The starting design is an antibody Fv modelled against a largely helical surface of ribonuclease VapC from Hyphomicrobiales, with its heavy chain making most of the contact. All structures and binding effects here are computed predictions, not experimental findings.

Target sequence: MIGVDTNVLVRLFVDDDHRQHKLAVRFFDERSADDAVFISVVTVVEFFWVMKRTYKRKPAAILDLLTGMLESEDAIFEKADEIRQVIALARQTGADLADLLIARSGQMAGCRTSVTFDQPAAKLASGMELLK

Starting design: VH: QVQLVQSGSELKKPGASVKVSCKASGYMIRIYFINWVRQAPGQGLEWMGWINTGTGKPTYAQGFTGRFVFSLDTSVSTAYLQISSLKAEDTAVYYCARALLDLRPDNRFLNTIDVWGQGTTVTVSS VL: DIQMTQSPSTLSASVGDRVTITCRASQSISNYLAWYQQKPGKAPKLLIYKASSLESGVPSRFSGSGSGTEFTLTISSLQPDDFATYYCQQNYDKPFTFGQGTKLEIK

The predicted pose of the binder on its target:
Amino acid sequence: MIGVDTNVLVRLFVDDDHRQHKLAVRFFDERSADDAVFISVVTVVEFFWVMKRTYKRKPAAILDLLTGMLESEDAIFEKADEIRQVIALARQTGADLADLLIARSGQMAGCRTSVTFDQPAAKLASGMELLK
Amino acid sequence: QVQLVQSGSELKKPGASVKVSCKASGYMIRIYFINWVRQAPGQGLEWMGWINTGTGKPTYAQGFTGRFVFSLDTSVSTAYLQISSLKAEDTAVYYCARALLDLRPDNRFLNTIDVWGQGTTVTVSS
Amino acid sequence: DIQMTQSPSTLSASVGDRVTITCRASQSISNYLAWYQQKPGKAPKLLIYKASSLESGVPSRFSGSGSGTEFTLTISSLQPDDFATYYCQQNYDKPFTFGQGTKLEIK
């Protein structure tokens, strides 16, 4: 089992560096259920942010990429079931995936709420409140 | 190691149905779109559409929205093309092909085909 | 639909020749163009993608150029293995249309 960082995952889905894109494709093609790729929650959050903020991709398209990987036997996600639920909630509500994962992580640790300065997060992400 | 292996050739009469299989091996099928491409005898290549293997959602080119059905069985890593009510003009070689995902700045997926199946000849004769 | 027009339809050449095949799009497709090689009875094979990027394992005598509406595939020194039919395909927008093909024949 081999872990990947955000940049490897980005290069799989974005061909802005052709050599690295082909290397990422080959790396993922070489994975199997016996030698799966591991994707941490930290990598999921960073991947979403980089694709959205740096590469200006729309949330719906980024969620589709993650969904495809979550359903692969050759990829193992940290907290896969929680990530699936949070992706479904992001599609339903329009809330940012990272905000929902922050709120979910707090809830699982016993937090009664999570606070934010981000008005969209407070309005859309269940379990978040605006700090004022 | 990356392979798309298609089912064998079919000889059919007009009005029958055919189901072509495309078994994927050596890669993560669910993160790549599968295209279907038609080539009539002595003719060029024609894009029929693709299936998003992550969601199972098919997309058809105009002219392939009716008698042509793309489907996916992820438990056996196999995509299918079903053609109903076969006509003589359906005689062709049918290819499945892997499209790499490249999410463009305009949020469209590129359709770069890097791996082709060997093709399945469907012959429809009266 | 974006129409792709290849020229010539048939090209006769000798081993060692430099050959050029042209593909024209009915509207701008940026650099979202691929080239495929197909031999009789065989599946197509990817040669070039994004107009100029060489696929792994493809000999360096193959090259692609162009953007917008005009694209070329060049074989710098023709080899016996290169006699085949060549197709361009636009990857810009659905339906992802192919050119009509160019048959490269031995002279």
């Amino acid at each position: 089992m081999i872990g990947v960082d955000t940049n490897v995952l980005v290069r799989l889905f974005v061909d802005d560096d052709h050599r690295q894109h082909k290397l990422a494709v080959r790396f993922f093609d070489e994975r199997s259920a016996d030698d799966a790729v591991f994707i941490s929650v930290v990598t999921v959050v960073e991947f979403f942010w980089v694709m959205k903020r740096t590469y200006k991709r729309k949330p719906a398209a980024i969620l589709d990429l993650l969904t495809g990987m979550l359903e692969s036997e050759d990829a193992i996600f940290e907290k896969a079931d929680e990530i699936r639920q949070v992706i479904a909630l992001a599609r339903q509500t329009g809330a940012d995936l990272a905000d929902l994962l922050i709120a979910r992580s707090g809830q699982m640790a016993g937090c009664r709420t999570s606070v934010t300065f981000d008005q969209p997060a407070a309005k859309l992400a269940s379990g978040m409140e605006l700090l004022k | 190691q990356v392979q798309l292996v298609q089912s064998g050739s079919e000889l059919k009469k007009p009005g029958a149905s055919v189901k072509v299989s495309c078994k994927a091996s050596g890669y993560m099928i669910r993160i790549y779109f599968i295209n279907w491409v038609r080539q009539a005898p002595g003719q060029g290549l024609e894009w029929m559409g693709w299936i998003n293997t992550g969601t199972g959602k098919p997309t058809y080119a105009q002219g392939f929205t009716g008698r042509f059905v793309f489907s996916l069985d992820t438990s056996v890593s196999t995509a299918y093309l079903q053609i109903s009510s076969l006509k003589a003009e359906d005689t062709a070689v049918y290819y499945c092909a892997r499209a790499l995902l490249d999410l463009r700045p305009d949020n469209r997926f590129l359709n770069t085909i890097d791996v082709w199946g060997q093709g399945t000849t469907v012959t429809v004769s009266s | 639909d974006i129409q792709m027009t290849q020229s010539p339809s048939t090209l006769s050449a000798s081993v060692g020749d430099r050959v050029t095949i042209t593909c024209r799009a009915s509207q701008s497709i940026s650099n979202y163009l691929a080239w495929y090689q197909q031999k009789p009875g065989k599946a197509p094979k990817l040669l070039i993608y994004k107009a100029s990027s060489l696929e792994s394992g493809v000999p360096s005598r193959f090259s692609g150029s162009g953007s917008g509406t005009e694209f070329t595939l060049t074989i710098s020194s023709l080899q016996p293995d290169d006699f085949a039919t060549y197709y361009c395909q636009q990857n810009y927008d659905k339906p992802f249309t192919f050119g009509q093909g160019t048959k490269l024949e031995i002279k």

H: and L: mark the binder's heavy and light chains, each numbered sequentially; target residues have no prefix. In CDR-H1, H:M28 nestles against F28, S72, D74 and A75. CDR-H3 reaches across F13, R57, A61 and L65, while H:R98 at its base forms a salt bridge with D29. The light chain pairs L:K50 with D15 and L:E55 with K22. This design is the first lead.

## Round 1

Does H:R30Y + H:R98T raise, lower or preserve binding to the target?

Result: It lowers predicted binding sharply, and the starting design stays. In the current lead, H:R30 of CDR-H1 rests against E71 and H:R98 pairs with D29. The variant cannot be placed reliably, so its contacts are unknown. Removing positive charges beside acidic residues is a plausible cause, though either substitution could be responsible.

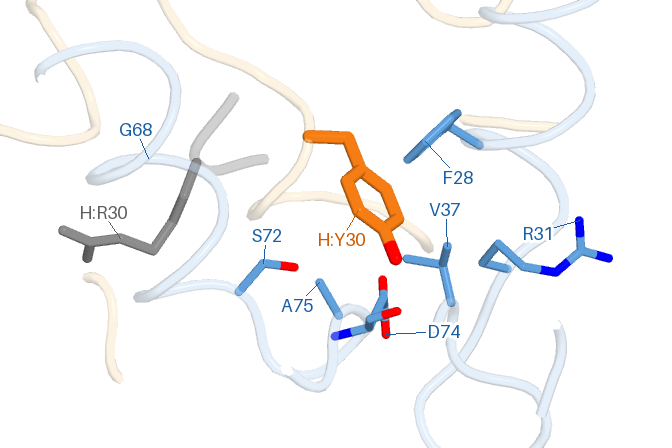
H:R30Y is overlaid on the earlier pose, with the old side chain gray, the new one orange, and target residues including F28, G68 and S72 blue. Only one of the repeated predictions is pictured each time, with dashes for its possible hydrogen bonds; the text goes by what most predictions agree on, which may be fewer bonds.

## Round 2

Can you tell me whether H:L101F + H:L103D damages the interface?

Result: Yes, binding is predicted to suffer greatly, and the pair is dropped. In CDR-H3, H:L101 touches F13, while H:L103 lies against R57 and A61 and hydrogen-bonds through its backbone to F13 and R57. No dependable pose emerges for the variant. Partly burying an aspartate may be costly, or the phenylalanine may crowd F13.

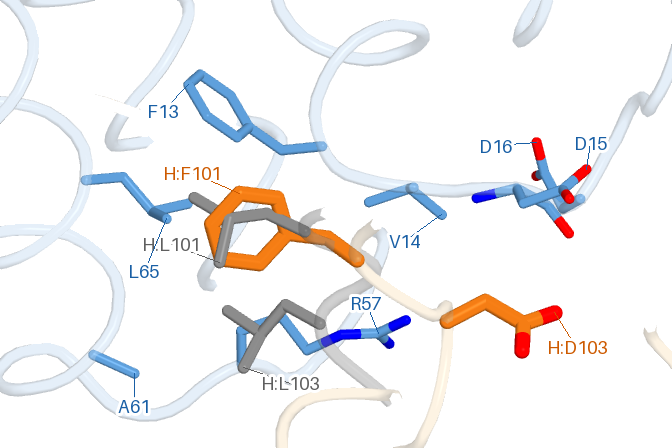
H:L101F + H:L103D is overlaid on the earlier pose near F13, R57, A61 and L65.

## Round 3

Does the H:L103Y variant retain less affinity than the current lead?

Result: Yes, it is predicted to retain far less, so leucine stays. The tyrosine's contacts are unknown because the variant's placement is uncertain. With the loop as it stands, a larger ring may not fit where leucine meets R57 and A61.

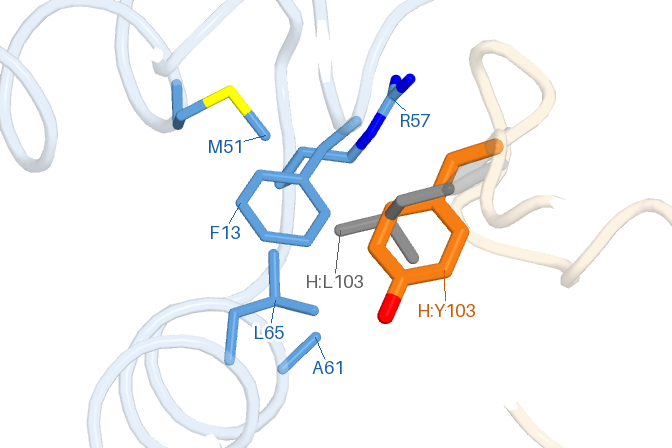
H:L103Y is shown with F13, M51, R57, A61 and L65.

## Round 4

Might H:L100H + H:L103K be expected to bind more poorly?

Result: Yes, much poorer binding is expected, and neither substitution is kept. H:L100 lies against V25 in the current lead, and H:L103 against R57 and A61; the variant settles into no clear position. Both substitutions make hydrophobic contact points polar, and the lysine may also be repelled by R57.

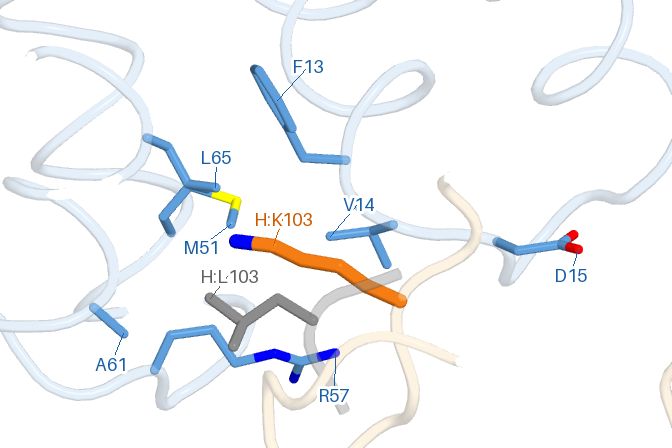
H:L103K is overlaid on the earlier pose near F13, R57, A61 and L65.

## Round 5

Does L:Y49D raise, lower or preserve binding?

Result: It raises predicted binding greatly and becomes the current lead. The framework tyrosine only grazes D15, H18 and K22, whereas aspartate hydrogen-bonds to H18 and forms a salt bridge with K22. A short acidic side chain apparently suits this histidine and lysine patch better than a ring does.

The heavy chain adjusts too. H:R30 gains a salt bridge with E71 and H:I31 reaches F13, while H:Y27 leaves D29 and H:R104 loses its backbone hydrogen bond to R57.

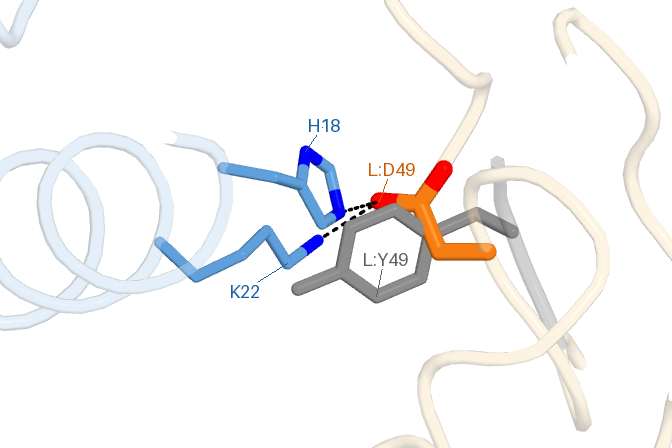
L:Y49D is shown beside H18 and K22, with the old binder overlaid on the new pose.

## Round 6

Could you say whether H:F33L + H:G54N damages the interface?

Result: No, it is predicted to benefit binding, and both substitutions carry forward. Position H:33 has no lasting target contact with either side chain. In CDR-H2, H:N54 reaches D64, where glycine made no steady contact, and H:R30 now also meets G68. The added polar side chain may explain the gain, but an indirect effect of H:F33L cannot be excluded.

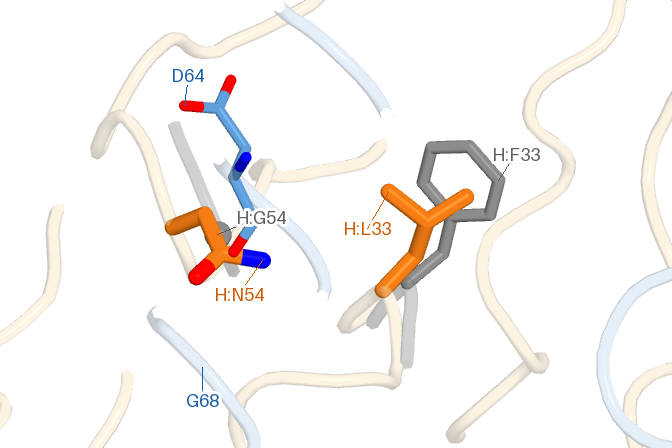
H:F33L + H:G54N is shown with D64 and G68.

## Round 7

Does H:R104G + H:P105S retain less affinity than the current lead?

Result: No, predicted affinity is about the same, and the lead is unchanged. Glycine at H:104 removes a positive charge close to R57 but gives up most of that contact. H:S105 sits more closely against K56 than proline did. Elsewhere, H:I31 trades L65 for G68 and M69, and H:N54 leaves D64. These gains and losses may cancel.

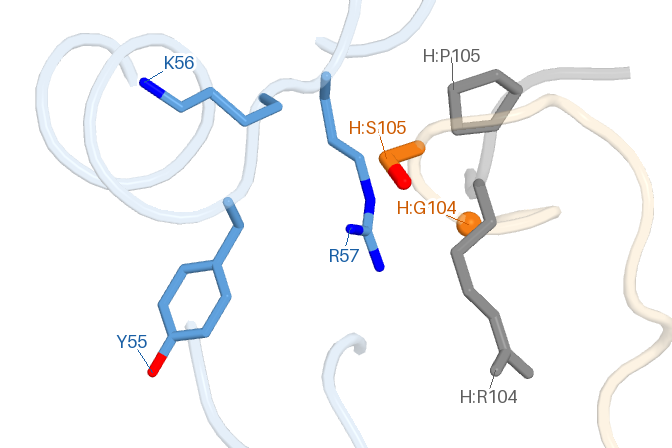
H:R104G + H:P105S is shown with Y55, K56 and R57.

## Round 8

Might H:Y32F + H:A99S bind the target more poorly?

Result: Yes, poorer binding is expected, so the pair is set aside. In CDR-H1, H:Y32 only brushes V25 and D29, while phenylalanine settles against V25. Neither residue at H:99 holds a target contact. H:L100 shifts from L12 to V25 and H:I31 loses L65, yet H:L103 gains backbone hydrogen bonds. These mixed changes do not clearly explain the decline.

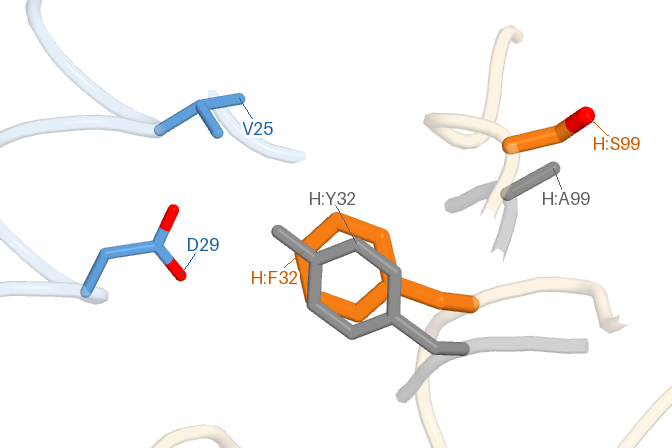
H:Y32F + H:A99S is shown with V25 and D29.

## Round 9

On the current lead, does H:L103Y raise, lower or preserve binding?

Result: It lowers predicted binding and is not kept. Leucine here touches R57 and L65. Tyrosine keeps R57 and adds backbone hydrogen bonds with F13 and D15, but loses L65. In this setting, the new bonds may not repay the loss of leucine's hydrophobic fit.

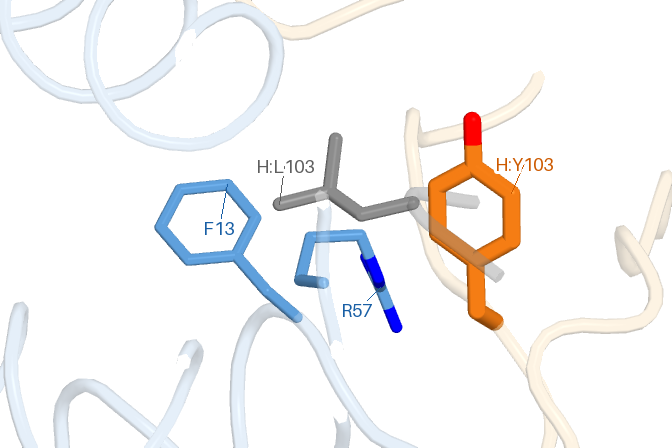
H:L103Y is shown near F13 and R57, with the old binder overlaid on the new pose.

## Round 10

Can you tell me whether H:L101K + H:L103Y damages the interface?

Result: No, binding is predicted to improve, and this becomes the current lead. H:L101 only skims F13 and L65, whereas lysine lies along L65 and forms a salt bridge with D64. H:Y103 now fits against A61, D64 and L65, hydrogen-bonding to D64 and, through its backbone, to R57. H:N54 also gains a hydrogen bond to D64.

Tyrosine alone fares worse on the same lead, so adding lysine makes the difference, perhaps by drawing the loop toward D64 where the ring can fit. Lysine without the tyrosine is untested.

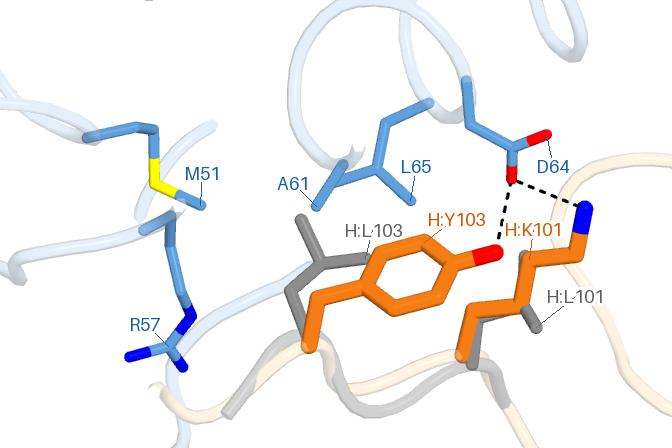
H:L101K + H:L103Y is shown with R57, A61, D64 and L65.

## Round 11

Does H:I31Q + H:D102E retain less affinity than the current lead?

Result: Yes, it is predicted to retain far less, and the lead stands. H:I31 sits against F13 and G68, and H:D102 forms a salt bridge with R57. The variant has no trustworthy pose. Glutamine may be too polar beside F13, or glutamate's extra length may upset the charge pairing.

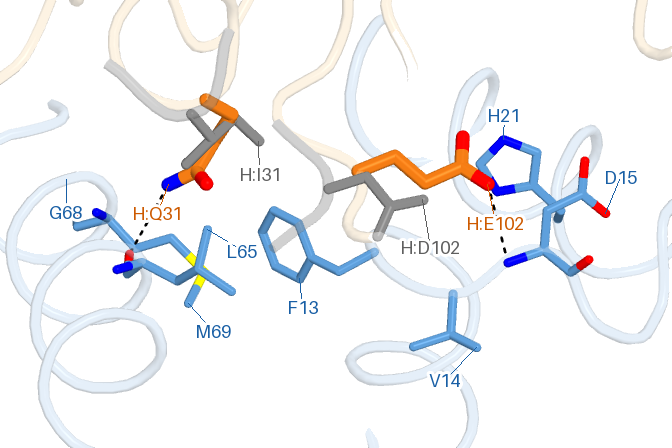
H:I31Q + H:D102E is shown with F13, D15, L65, G68 and M69.

## Round 12

Might H:Y103L + L:D49Y be expected to bind more poorly?

Result: Yes, poorer binding is expected, so neither starting residue is restored. Leucine touches R57 and A61 and regains a backbone hydrogen bond with F13, but lacks tyrosine's contacts with D64 and L65. L:Y49 hydrogen-bonds to D15 and leans on K22, giving up aspartate's salt bridge and its bond to H18. H:D102 also loses its pairing with R57. The lost polar links probably matter, though the two sites' shares cannot be separated.

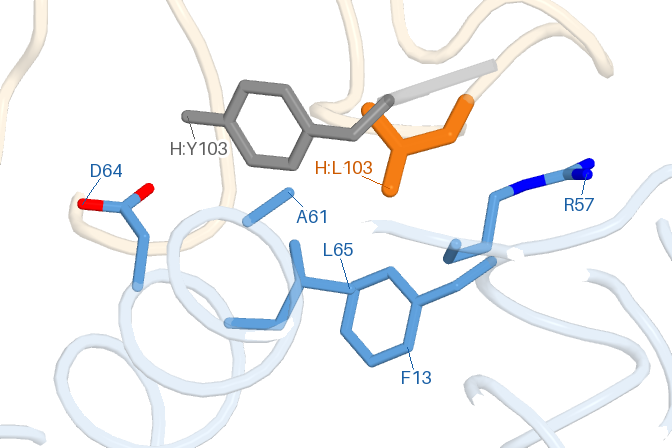
H:Y103L is shown with F13, R57, A61, D64 and L65.

## Round 13

Does H:I31T + H:P105F raise, lower or preserve binding?

Result: It lowers predicted binding severely and is discarded. In the current lead, H:I31 meets F13 and G68, and H:P105 rests on K56 and R57. Where the variant sits is unclear. Threonine offers less hydrophobic surface, and replacing proline with a bulky aromatic may reshape CDR-H3; either could account for the drop.

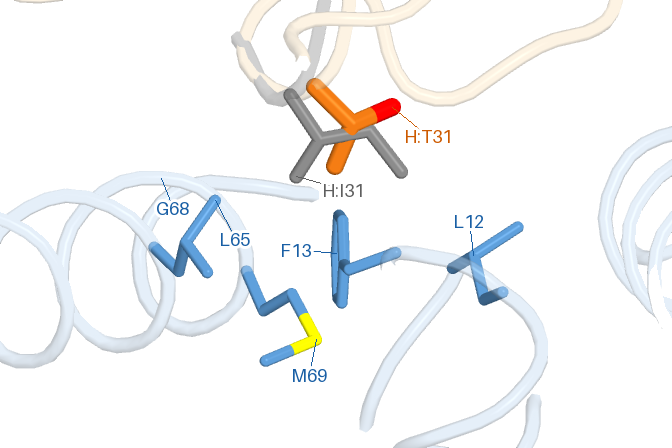
H:I31T is shown with L12, F13, L65, G68 and M69.

## Round 14

Could you say whether H:R30H + H:R98W damages the interface?

Result: Yes, binding is predicted to suffer badly, and both arginines stay. H:R30 lies against G68 and E71, and H:R98 pairs with D29. The variant cannot be positioned with confidence. As in round 1, losing positive charge near acidic residues is a likely cause, although neither arginine is tested alone.

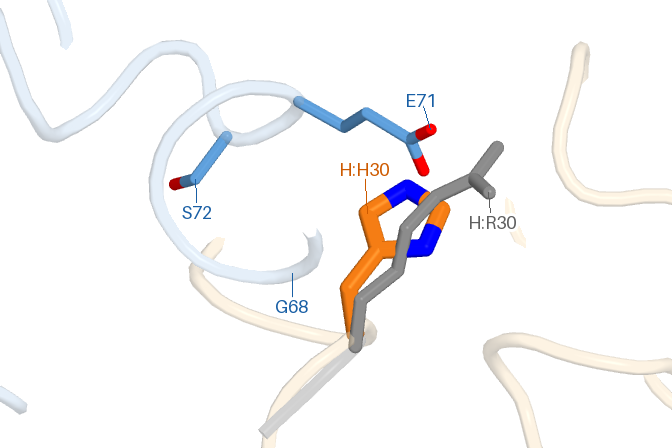
H:R30H is shown with G68, E71 and S72.

## The resulting design

The best design is the lead from round 10, carrying H:F33L + H:G54N + H:L101K + H:L103Y + L:Y49D. It is predicted to bind far better than the start, and its interface is modelled with confidence.

Final design: VH: QVQLVQSGSELKKPGASVKVSCKASGYMIRIYLINWVRQAPGQGLEWMGWINTNTGKPTYAQGFTGRFVFSLDTSVSTAYLQISSLKAEDTAVYYCARALKDYRPDNRFLNTIDVWGQGTTVTVSS VL: DIQMTQSPSTLSASVGDRVTITCRASQSISNYLAWYQQKPGKAPKLLIDKASSLESGVPSRFSGSGSGTEFTLTISSLQPDDFATYYCQQNYDKPFTFGQGTKLEIK

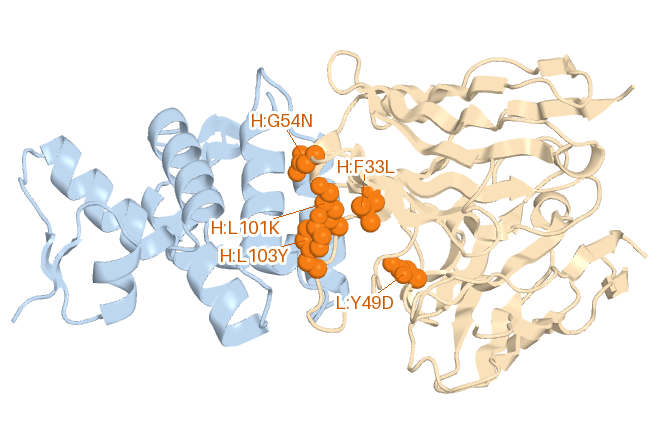
The final complex shows the target in pale blue, the binder in pale orange, and side chains that differ from the start as orange spheres.

## What does this target want from a binder?

The predictions favor complementary charges around a hydrophobic center. The clearest single gain is a short acid at L:49, facing H18 and K22. At D64, they favor a positive charge and hydrogen-bond donors together: H:K101, H:Y103 and H:N54. Further salt bridges join H:R98 to D29, H:D102 to R57, L:K50 to D15 and L:E55 to K22. Hydrophobic H:I31 and H:L100 cover F13, while H:M28 lies against F28.

The predictions disfavor removing the arginines at H:30 and H:98 together, and placing tyrosine at H:103 without lysine at H:101. Polar residues at H:31 and charged ones at H:103 also look best avoided, though that evidence comes only from paired substitutions.